# Side-chain swaps in an antibody Fv against a DUF6471 protein

The target was a DUF6471 domain-containing protein from Pseudomonadota.

Target sequence: MGTMDWNKLASGMLKAELKRRNISYEQLVTLLNTIDVHETHASILNKMSRGAFQFAFFLQCAAAIGMTNLRLDDLAPTTPDAKSR

Starting Fv, numbered sequentially along each chain: VH: EVQLQESGPSLVKPSQTLSLTCSVTGDSVTSGIWSWIRKFPGNKLEYMGYIDKSGNTYYHPSLKSRISITRDTSKNQYYLQLNSVTTEDTATYYCASVKPYVWGAGTTVTVSS VL: DIVLTQSPATLSVTPGDSVSLSCRASQSVIVLFHWYQQKSHESPRLLIKYISTLASGIPSRFSGSGSGTDFTLSINSVETEDFGMYFCQQGNGFQITFGGGTKLEIK

Structure prediction before any mutation:
Amino acid sequence: MGTMDWNKLASGMLKAELKRRNISYEQLVTLLNTIDVHETHASILNKMSRGAFQFAFFLQCAAAIGMTNLRLDDLAPTTPDAKSR
Amino acid sequence: EVQLQESGPSLVKPSQTLSLTCSVTGDSVTSGIWSWIRKFPGNKLEYMGYIDKSGNTYYHPSLKSRISITRDTSKNQYYLQLNSVTTEDTATYYCASVKPYVWGAGTTVTVSS
Amino acid sequence: DIVLTQSPATLSVTPGDSVSLSCRASQSVIVLFHWYQQKSHESPRLLIKYISTLASGIPSRFSGSGSGTDFTLSINSVETEDFGMYFCQQGNGFQITFGGGTKLEIK
Repeated sequence: MGTMDWNKLASGMLKAELKRRNISYEQLVTLLNTIDVHETHASILNKMSRGAFQFAFFLQCAAAIGMTNLRLDDLAPTTPDAKSR
Repeated sequence: EVQLQESGPSLVKPSQTLSLTCSVTGDSVTSGIWSWIRKFPGNKLEYMGYIDKSGNTYYHPSLKSRISITRDTSKNQYYLQLNSVTTEDTATYYCASVKPYVWGAGTTVTVSS
Repeated sequence: DIVLTQSPATLSVTPGDSVSLSCRASQSVIVLFHWYQQKSHESPRLLIKYISTLASGIPSRFSGSGSGTDFTLSINSVETEDFGMYFCQQGNGFQITFGGGTKLEIK
């Protein structure tokens, strides 16, 4: 079972960008509100835990935090015995 | 419909604390995102920070050690406190709502001995 | 840390002229890009939000365009009430920066 967990990858990418910028989930809620995206802290926690959010939500977060590029070449390769690092 | 008015001293001595008040009418200070912005001599604008509807704050990193933004919901006001000022803090200070951006008239504060 | 550079610093025109004001960003800006007007002794006023959306109550002679790093505010047929300072903004949160401004003045 070396299957990639795409949901964990999706949430992990957002979490990494937030951590790089030192943005808390509470601050993300506020920033999203400035672009008329009304999220709650609980909804953000759930989305980050499940990783099953729409790509539009990813783009809203990217705009709100000033993210201008995404490095897809950092995606983890799939292997039969891939392990978390 | 939303109106903002700054008030406070026009002169503050170096090393003292600058304290400004923003009085909000036409909306509740608990229902929006409320900011402080300043304009230096020479027209450079600097975003200082905000307080949101839950009372959470954001501060510009260059000010984080000396800035505080608070509110009083019973008076429908929010406040700027900037500690340990120098002549470089001389500016016109504006309160502003974040969305849509409605600005107060501004208050000029001079830091001089 | 995104620097906005406005040009020209001063633009002298006659009422009725059409003009364009430039704002260039040091990094790409996606959508959070706004224009303000500030007349003497007045508070700043939002003109254009999200690059090209006219703010409420702003005359249609104002328009905004651009993408990436290059943004333009256009005024079609300048009126006497349009003279004053214009500045751009990027961001709505912890990374908000402003341009240095363009003064629009009568020739």

All structures and outcomes described here were computed rather than measured, and real binding may differ.

## 1. Light Gly93 to Ser

Swapping light glycine 93 to serine weakened predicted binding relative to the starting design, which remained the reference, the best design so far. The glycine, in CDR-L3, had only grazed target Leu31. The variant could not be placed confidently, so its contacts offered no explanation.

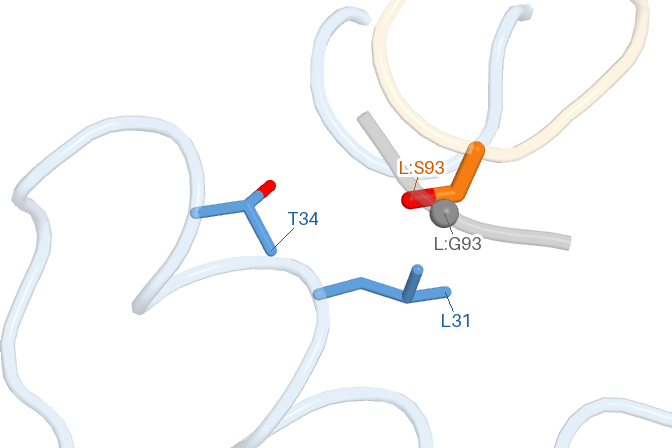
Light glycine 93 to serine near target Leu31 and Thr34, with the old side chain gray, the new one orange and target residues blue. Only one of the repeated predictions is pictured each time, with dashes for its possible hydrogen bonds; the text counts only contacts that most of the models share.

## 2. Light Ile30 to Thr

The light isoleucine 30 to threonine variant was predicted to bind better and became the reference. In CDR-L1, isoleucine had rested against target Thr68. Threonine instead met target Ala63 and Gly66 and hydrogen-bonded to the Ala63 backbone, suggesting that a small hydroxyl side chain suited this helix end. Elsewhere, heavy Tyr58 gained contact with target Gln27, while light Phe94 lost target Ile23.

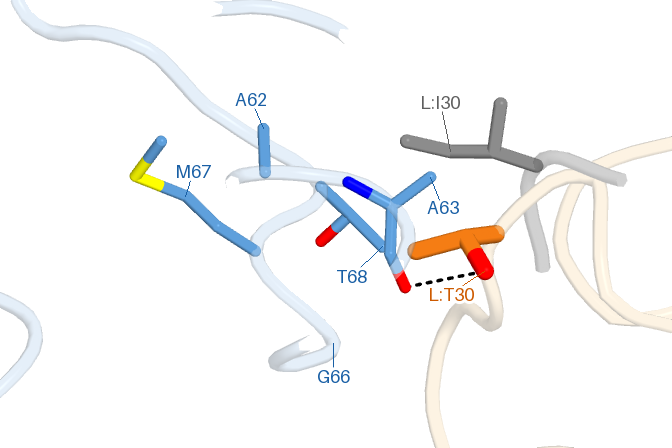
Light isoleucine 30 to threonine, with target Ala62, Ala63, Gly66, Met67 and Thr68.

## 3. Heavy Asp52 to Pro

The heavy aspartate 52 to proline variant looked neither better nor worse than the reference in the prediction and was not kept. The CDR-H2 aspartate had sat near the like-charged target Glu26, whereas proline only brushed target Thr30. Heavy Ser54 and Asn56 gained contacts with that glutamate, but heavy Tyr58 lost target Gln27, so gains and losses may have cancelled.

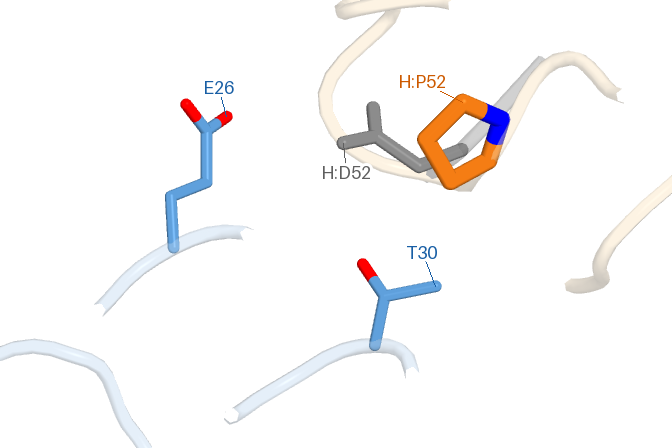
Heavy aspartate 52 to proline, with target Glu26 and Thr30.

## 4. Heavy Asp52 to Ser and light Asn92 to Asp

Together, heavy aspartate 52 to serine and light asparagine 92 to aspartate sharply decreased predicted affinity, and both were dropped. Light Asn92 had hydrogen-bonded to target Thr34 and the target Leu31 backbone. Aspartate lacks the amide's hydrogen-bond donor, which might have outweighed any relief from removing a charge near target Glu26. With paired swaps and no reliable pose, the cause remained open.

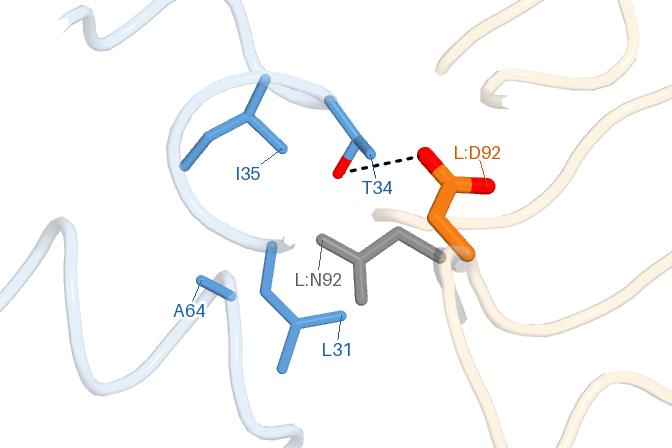
Light asparagine 92 to aspartate, with target Leu31, Thr34, Ile35 and Ala64.

## 5. Heavy Tyr50 to Asn and light Leu32 to Phe

With heavy tyrosine 50 to asparagine and light leucine 32 to phenylalanine, modelled binding deteriorated greatly, and the reference stood. The tyrosine had lain against target Thr30, and the leucine against target Ile35 and Ala63. No dependable pose emerged. Removing one ring may have cost packing, and adding another may have caused crowding, but neither effect was isolated.

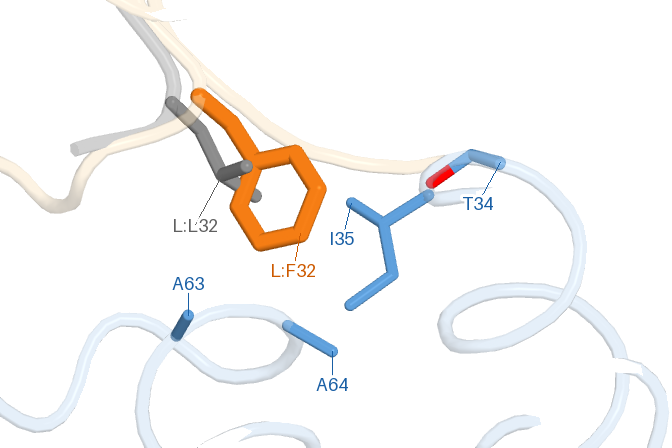
Light leucine 32 to phenylalanine, laid onto the earlier design's pose, with target Thr34, Ile35, Ala63 and Ala64.

## 6. Light Gly91 to Gln

The light glycine 91 to glutamine variant was expected to bind better and became the reference. Glycine had made no consistent target contact, whereas glutamine reached from CDR-L3 to hydrogen-bond with target Thr34. Heavy Asp52 also gained packing against target Thr30. These gains apparently outweighed the loss of light Asn92's hydrogen bonds to target Leu31 and Thr34, and of heavy Tyr58's contact with target Gln27.

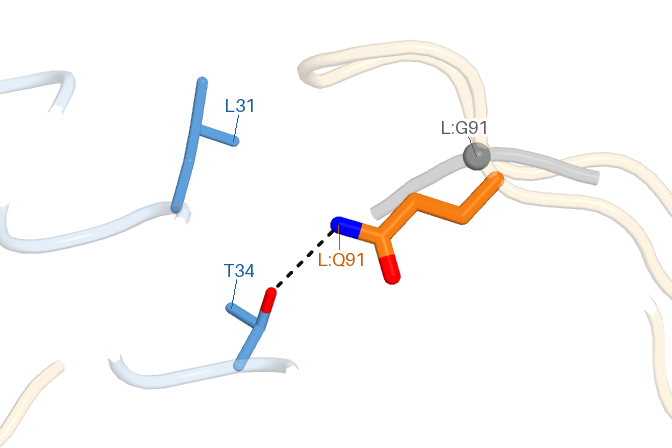
Light glycine 91 to glutamine, with target Leu31 and Thr34.

## 7. Light Leu32 to Ile and light Phe94 to Tyr

The variant combining light leucine 32 to isoleucine and light phenylalanine 94 to tyrosine looked like a worse binder in the prediction and was set aside. Isoleucine preserved leucine's contacts with target Ile35 and Ala63. Tyrosine still met target Leu31 but exchanged packing against target Gln27 for a hydrogen bond. That bond may not have repaid the cost of stripping water from the hydroxyl, although either swap could have been responsible.

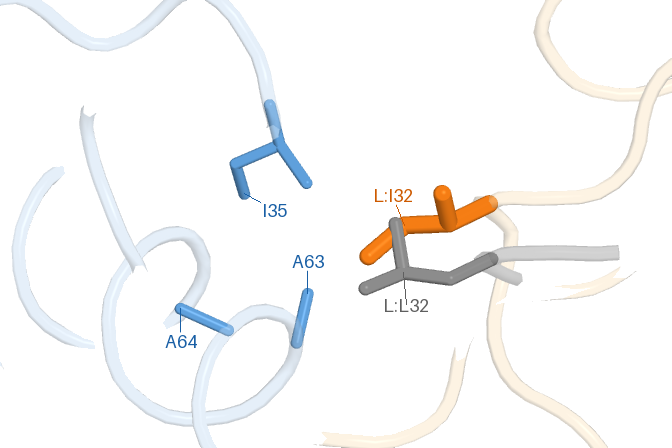
Light leucine 32 to isoleucine, with target Ile35, Ala63 and Ala64.

## 8. Heavy Lys99 to Gly and light Leu32 to Ile

Pairing heavy lysine 99 to glycine with light leucine 32 to isoleucine increased predicted affinity, and both entered the reference. Glycine gave up the CDR-H3 lysine's salt bridge to target Asp36, which thus appeared dispensable. Isoleucine again kept target Ile35 and Ala63, while light Tyr50 gained contact with target Ile35 and heavy Tyr58 regained target Gln27. Better surrounding packing may explain the gain, but neither swap could be credited alone.

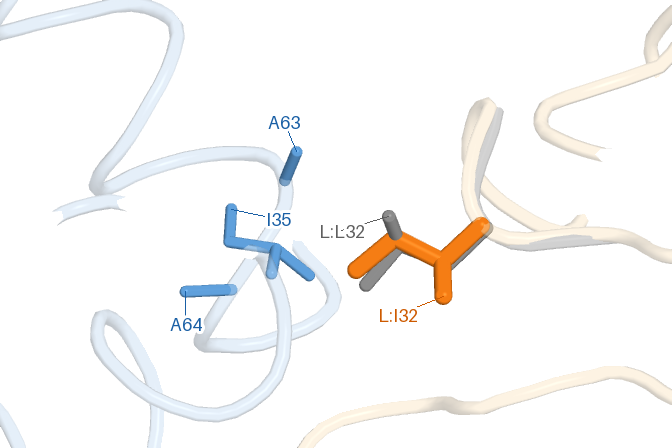
Light leucine 32 to isoleucine, beside target Ile35, Ala63 and Ala64.

## 9. Light Thr30 to Ser and light Gly93 to Asp

With light threonine 30 to serine and light glycine 93 to aspartate, computed binding deteriorated, and neither was kept. Serine hydrogen-bonded to the target Ala63 backbone but lacked threonine's packing against target Ala63 and Gly66. Aspartate pressed against target Ile65, which glycine had only skimmed. The missing methyl group or a charge beside a nonpolar residue could each have been costly.

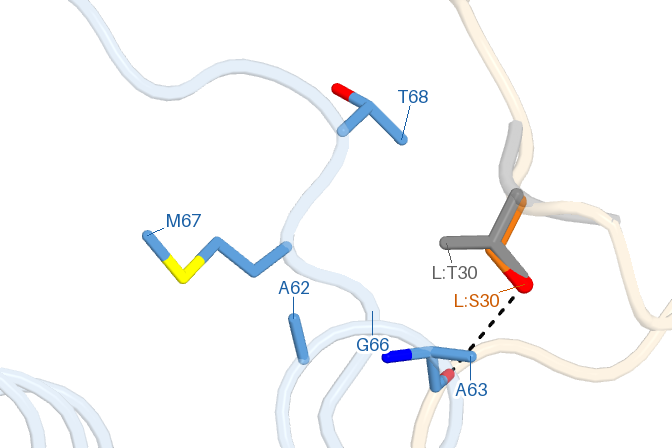
Light threonine 30 to serine, with target Ala62, Ala63, Gly66, Met67 and Thr68.

## 10. Heavy Pro100 to His

The heavy proline 100 to histidine variant was predicted to bind about equally, leaving the reference unchanged. Neither residue made steady contact with the target from this CDR-H3 position, which plausibly explained the tolerance. Heavy Tyr58 and light Tyr50 lost packing contacts without evident cost.

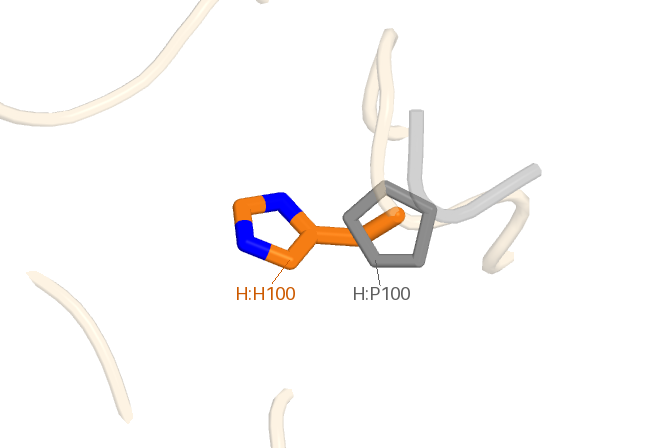
Heavy proline 100 to histidine, with no target residue close enough to be drawn.

## 11. Light Ile32 to Met

The light isoleucine 32 to methionine variant was modelled as a worse binder than the reference and was discarded. Methionine retained target Ile35 but lost target Ala63, and heavy Tyr58 and light Tyr50 again lost packing. Leucine and isoleucine had each bridged both target residues, suggesting that a branched side chain fitted this hydrophobic patch better than a long, flexible one.

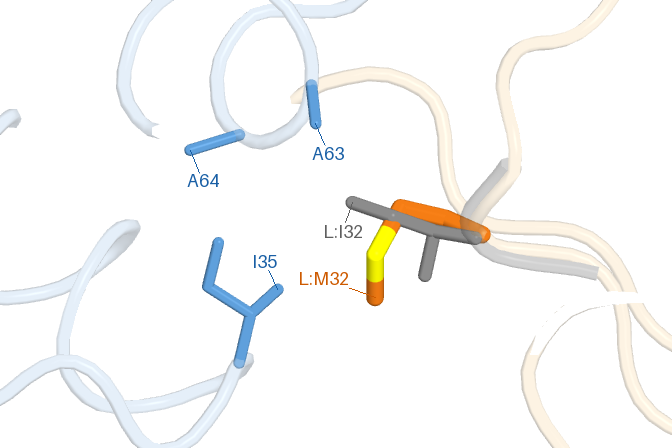
Light isoleucine 32 to methionine, with target Ile35, Ala63 and Ala64.

## 12. Heavy Val98 to Asn

Changing heavy valine 98 to asparagine decreased predicted affinity, so valine stayed. It had packed against target Thr34 from CDR-H3, whereas asparagine scarcely reached that residue. Heavy Tyr58 also lost packing against target Gln27 and Thr30. A polar amide was probably a poor substitute for valine's nonpolar surface against the helix.

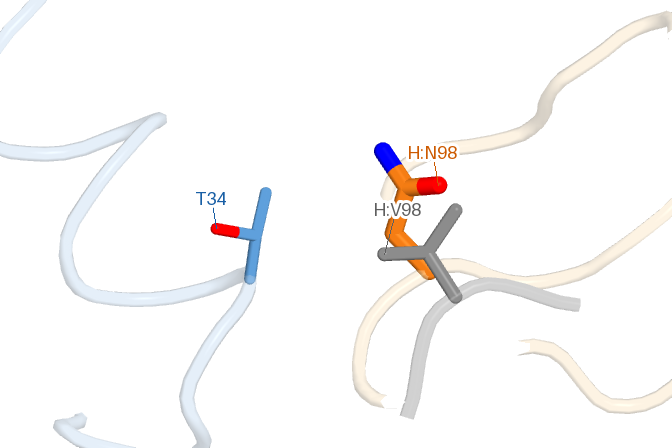
Heavy valine 98 to asparagine, with target Thr34.

## 13. Heavy Lys53 to Gly

After the swap of heavy lysine 53 to glycine, modelled binding deteriorated, and the reference was retained. The CDR-H2 lysine had hydrogen-bonded to His38 in a target loop, while glycine made no lasting contact, and heavy Tyr58 again lost packing. The missing bond, perhaps with added CDR flexibility, was a plausible cause.

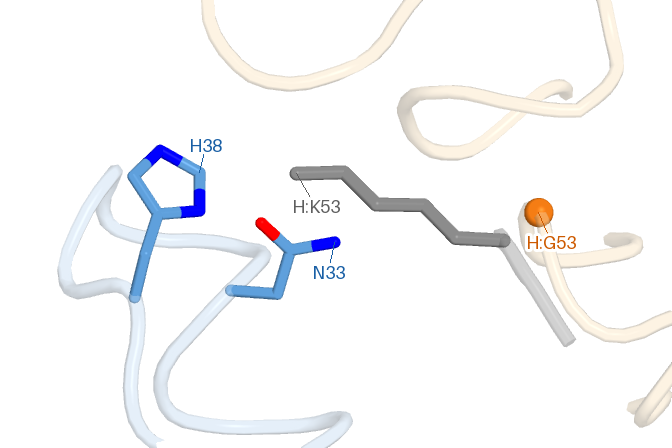
Heavy lysine 53 to glycine, with target Asn33 and His38.

## 14. Light Asn92 to Asp

The light asparagine 92 to aspartate variant was expected to bind about as well as the reference and was not adopted. Asparagine had rested against target Gly66, while aspartate lightly touched target Ile65 and Gly66. Unlike in variant 4, the asparagine had no hydrogen bonds with the target to lose, so this tolerance did not establish which swap had caused that earlier drop.

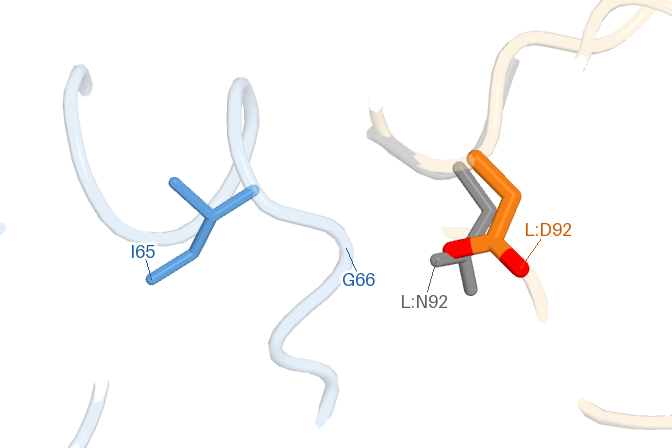
Light asparagine 92 to aspartate, with target Ile65 and Gly66.

## 15. Heavy Tyr58 to Phe

The heavy tyrosine 58 to phenylalanine variant looked like neither a better nor a worse binder in the prediction, and tyrosine was kept. Phenylalanine lost the CDR-H2 tyrosine's packing against target Gln27 and Thr30 and its hydrogen bond to the latter. A new backbone hydrogen bond between light Gly93 and target Ala64 may have compensated, or the tyrosine's contacts may have contributed little.

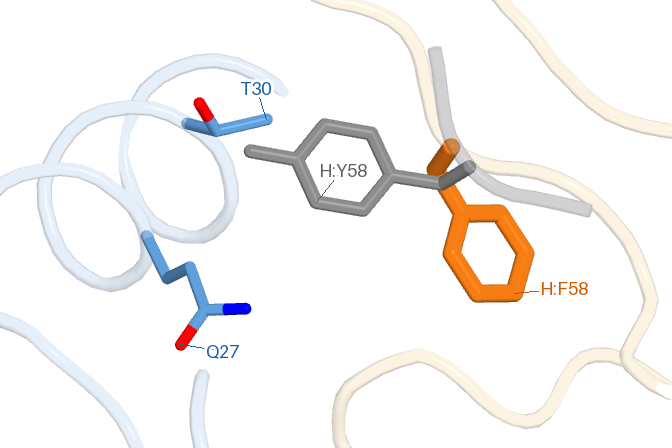
Heavy tyrosine 58 to phenylalanine, with target Gln27 and Thr30.

## Final design and target preferences

The best design was variant 8, carrying light Thr30, Ile32 and Gln91 and heavy Gly99. It was predicted to bind far better than the start, with moderate confidence in the modelled interface.

Final sequence: VH: EVQLQESGPSLVKPSQTLSLTCSVTGDSVTSGIWSWIRKFPGNKLEYMGYIDKSGNTYYHPSLKSRISITRDTSKNQYYLQLNSVTTEDTATYYCASVGPYVWGAGTTVTVSS VL: DIVLTQSPATLSVTPGDSVSLSCRASQSVTVIFHWYQQKSHESPRLLIKYISTLASGIPSRFSGSGSGTDFTLSINSVETEDFGMYFCQQQNGFQITFGGGTKLEIK

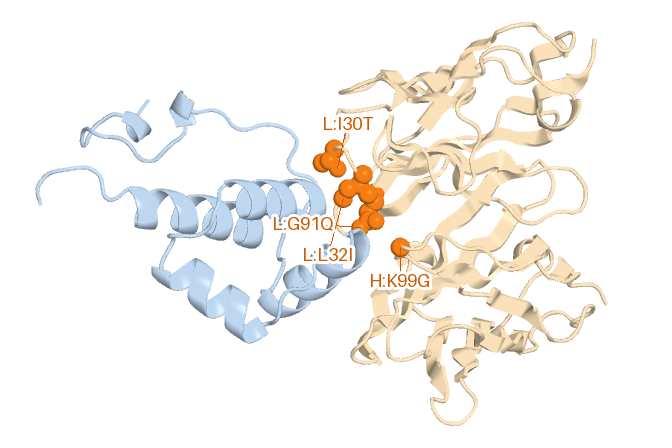
The final complex, with the target pale blue, the binder pale orange and side chains that differ from the start as orange spheres.

The predictions favored a binder spanning the target helix from Glu26 to Ile35 and the helix end around target Ala63. The clearest preferences were for threonine at light 30, against target Ala63 and Gly66, and glutamine at light 91, hydrogen-bonding to target Thr34. They also favored branched nonpolar residues at light 32, bridging target Ile35 and Ala63, and at heavy 98, against target Thr34, along with a lysine at heavy 53 reaching target His38. Support for keeping the aromatic heavy Tyr50 and light Phe94 came only from paired swaps.

The predictions disfavored methionine at light 32, asparagine at heavy 98 and glycine at heavy 53, and both variants that replaced light Gly93 fared worse. Heavy 52, 58 and 100 and light 92 tolerated the single swaps tried, and a salt bridge to target Asp36 did not appear necessary.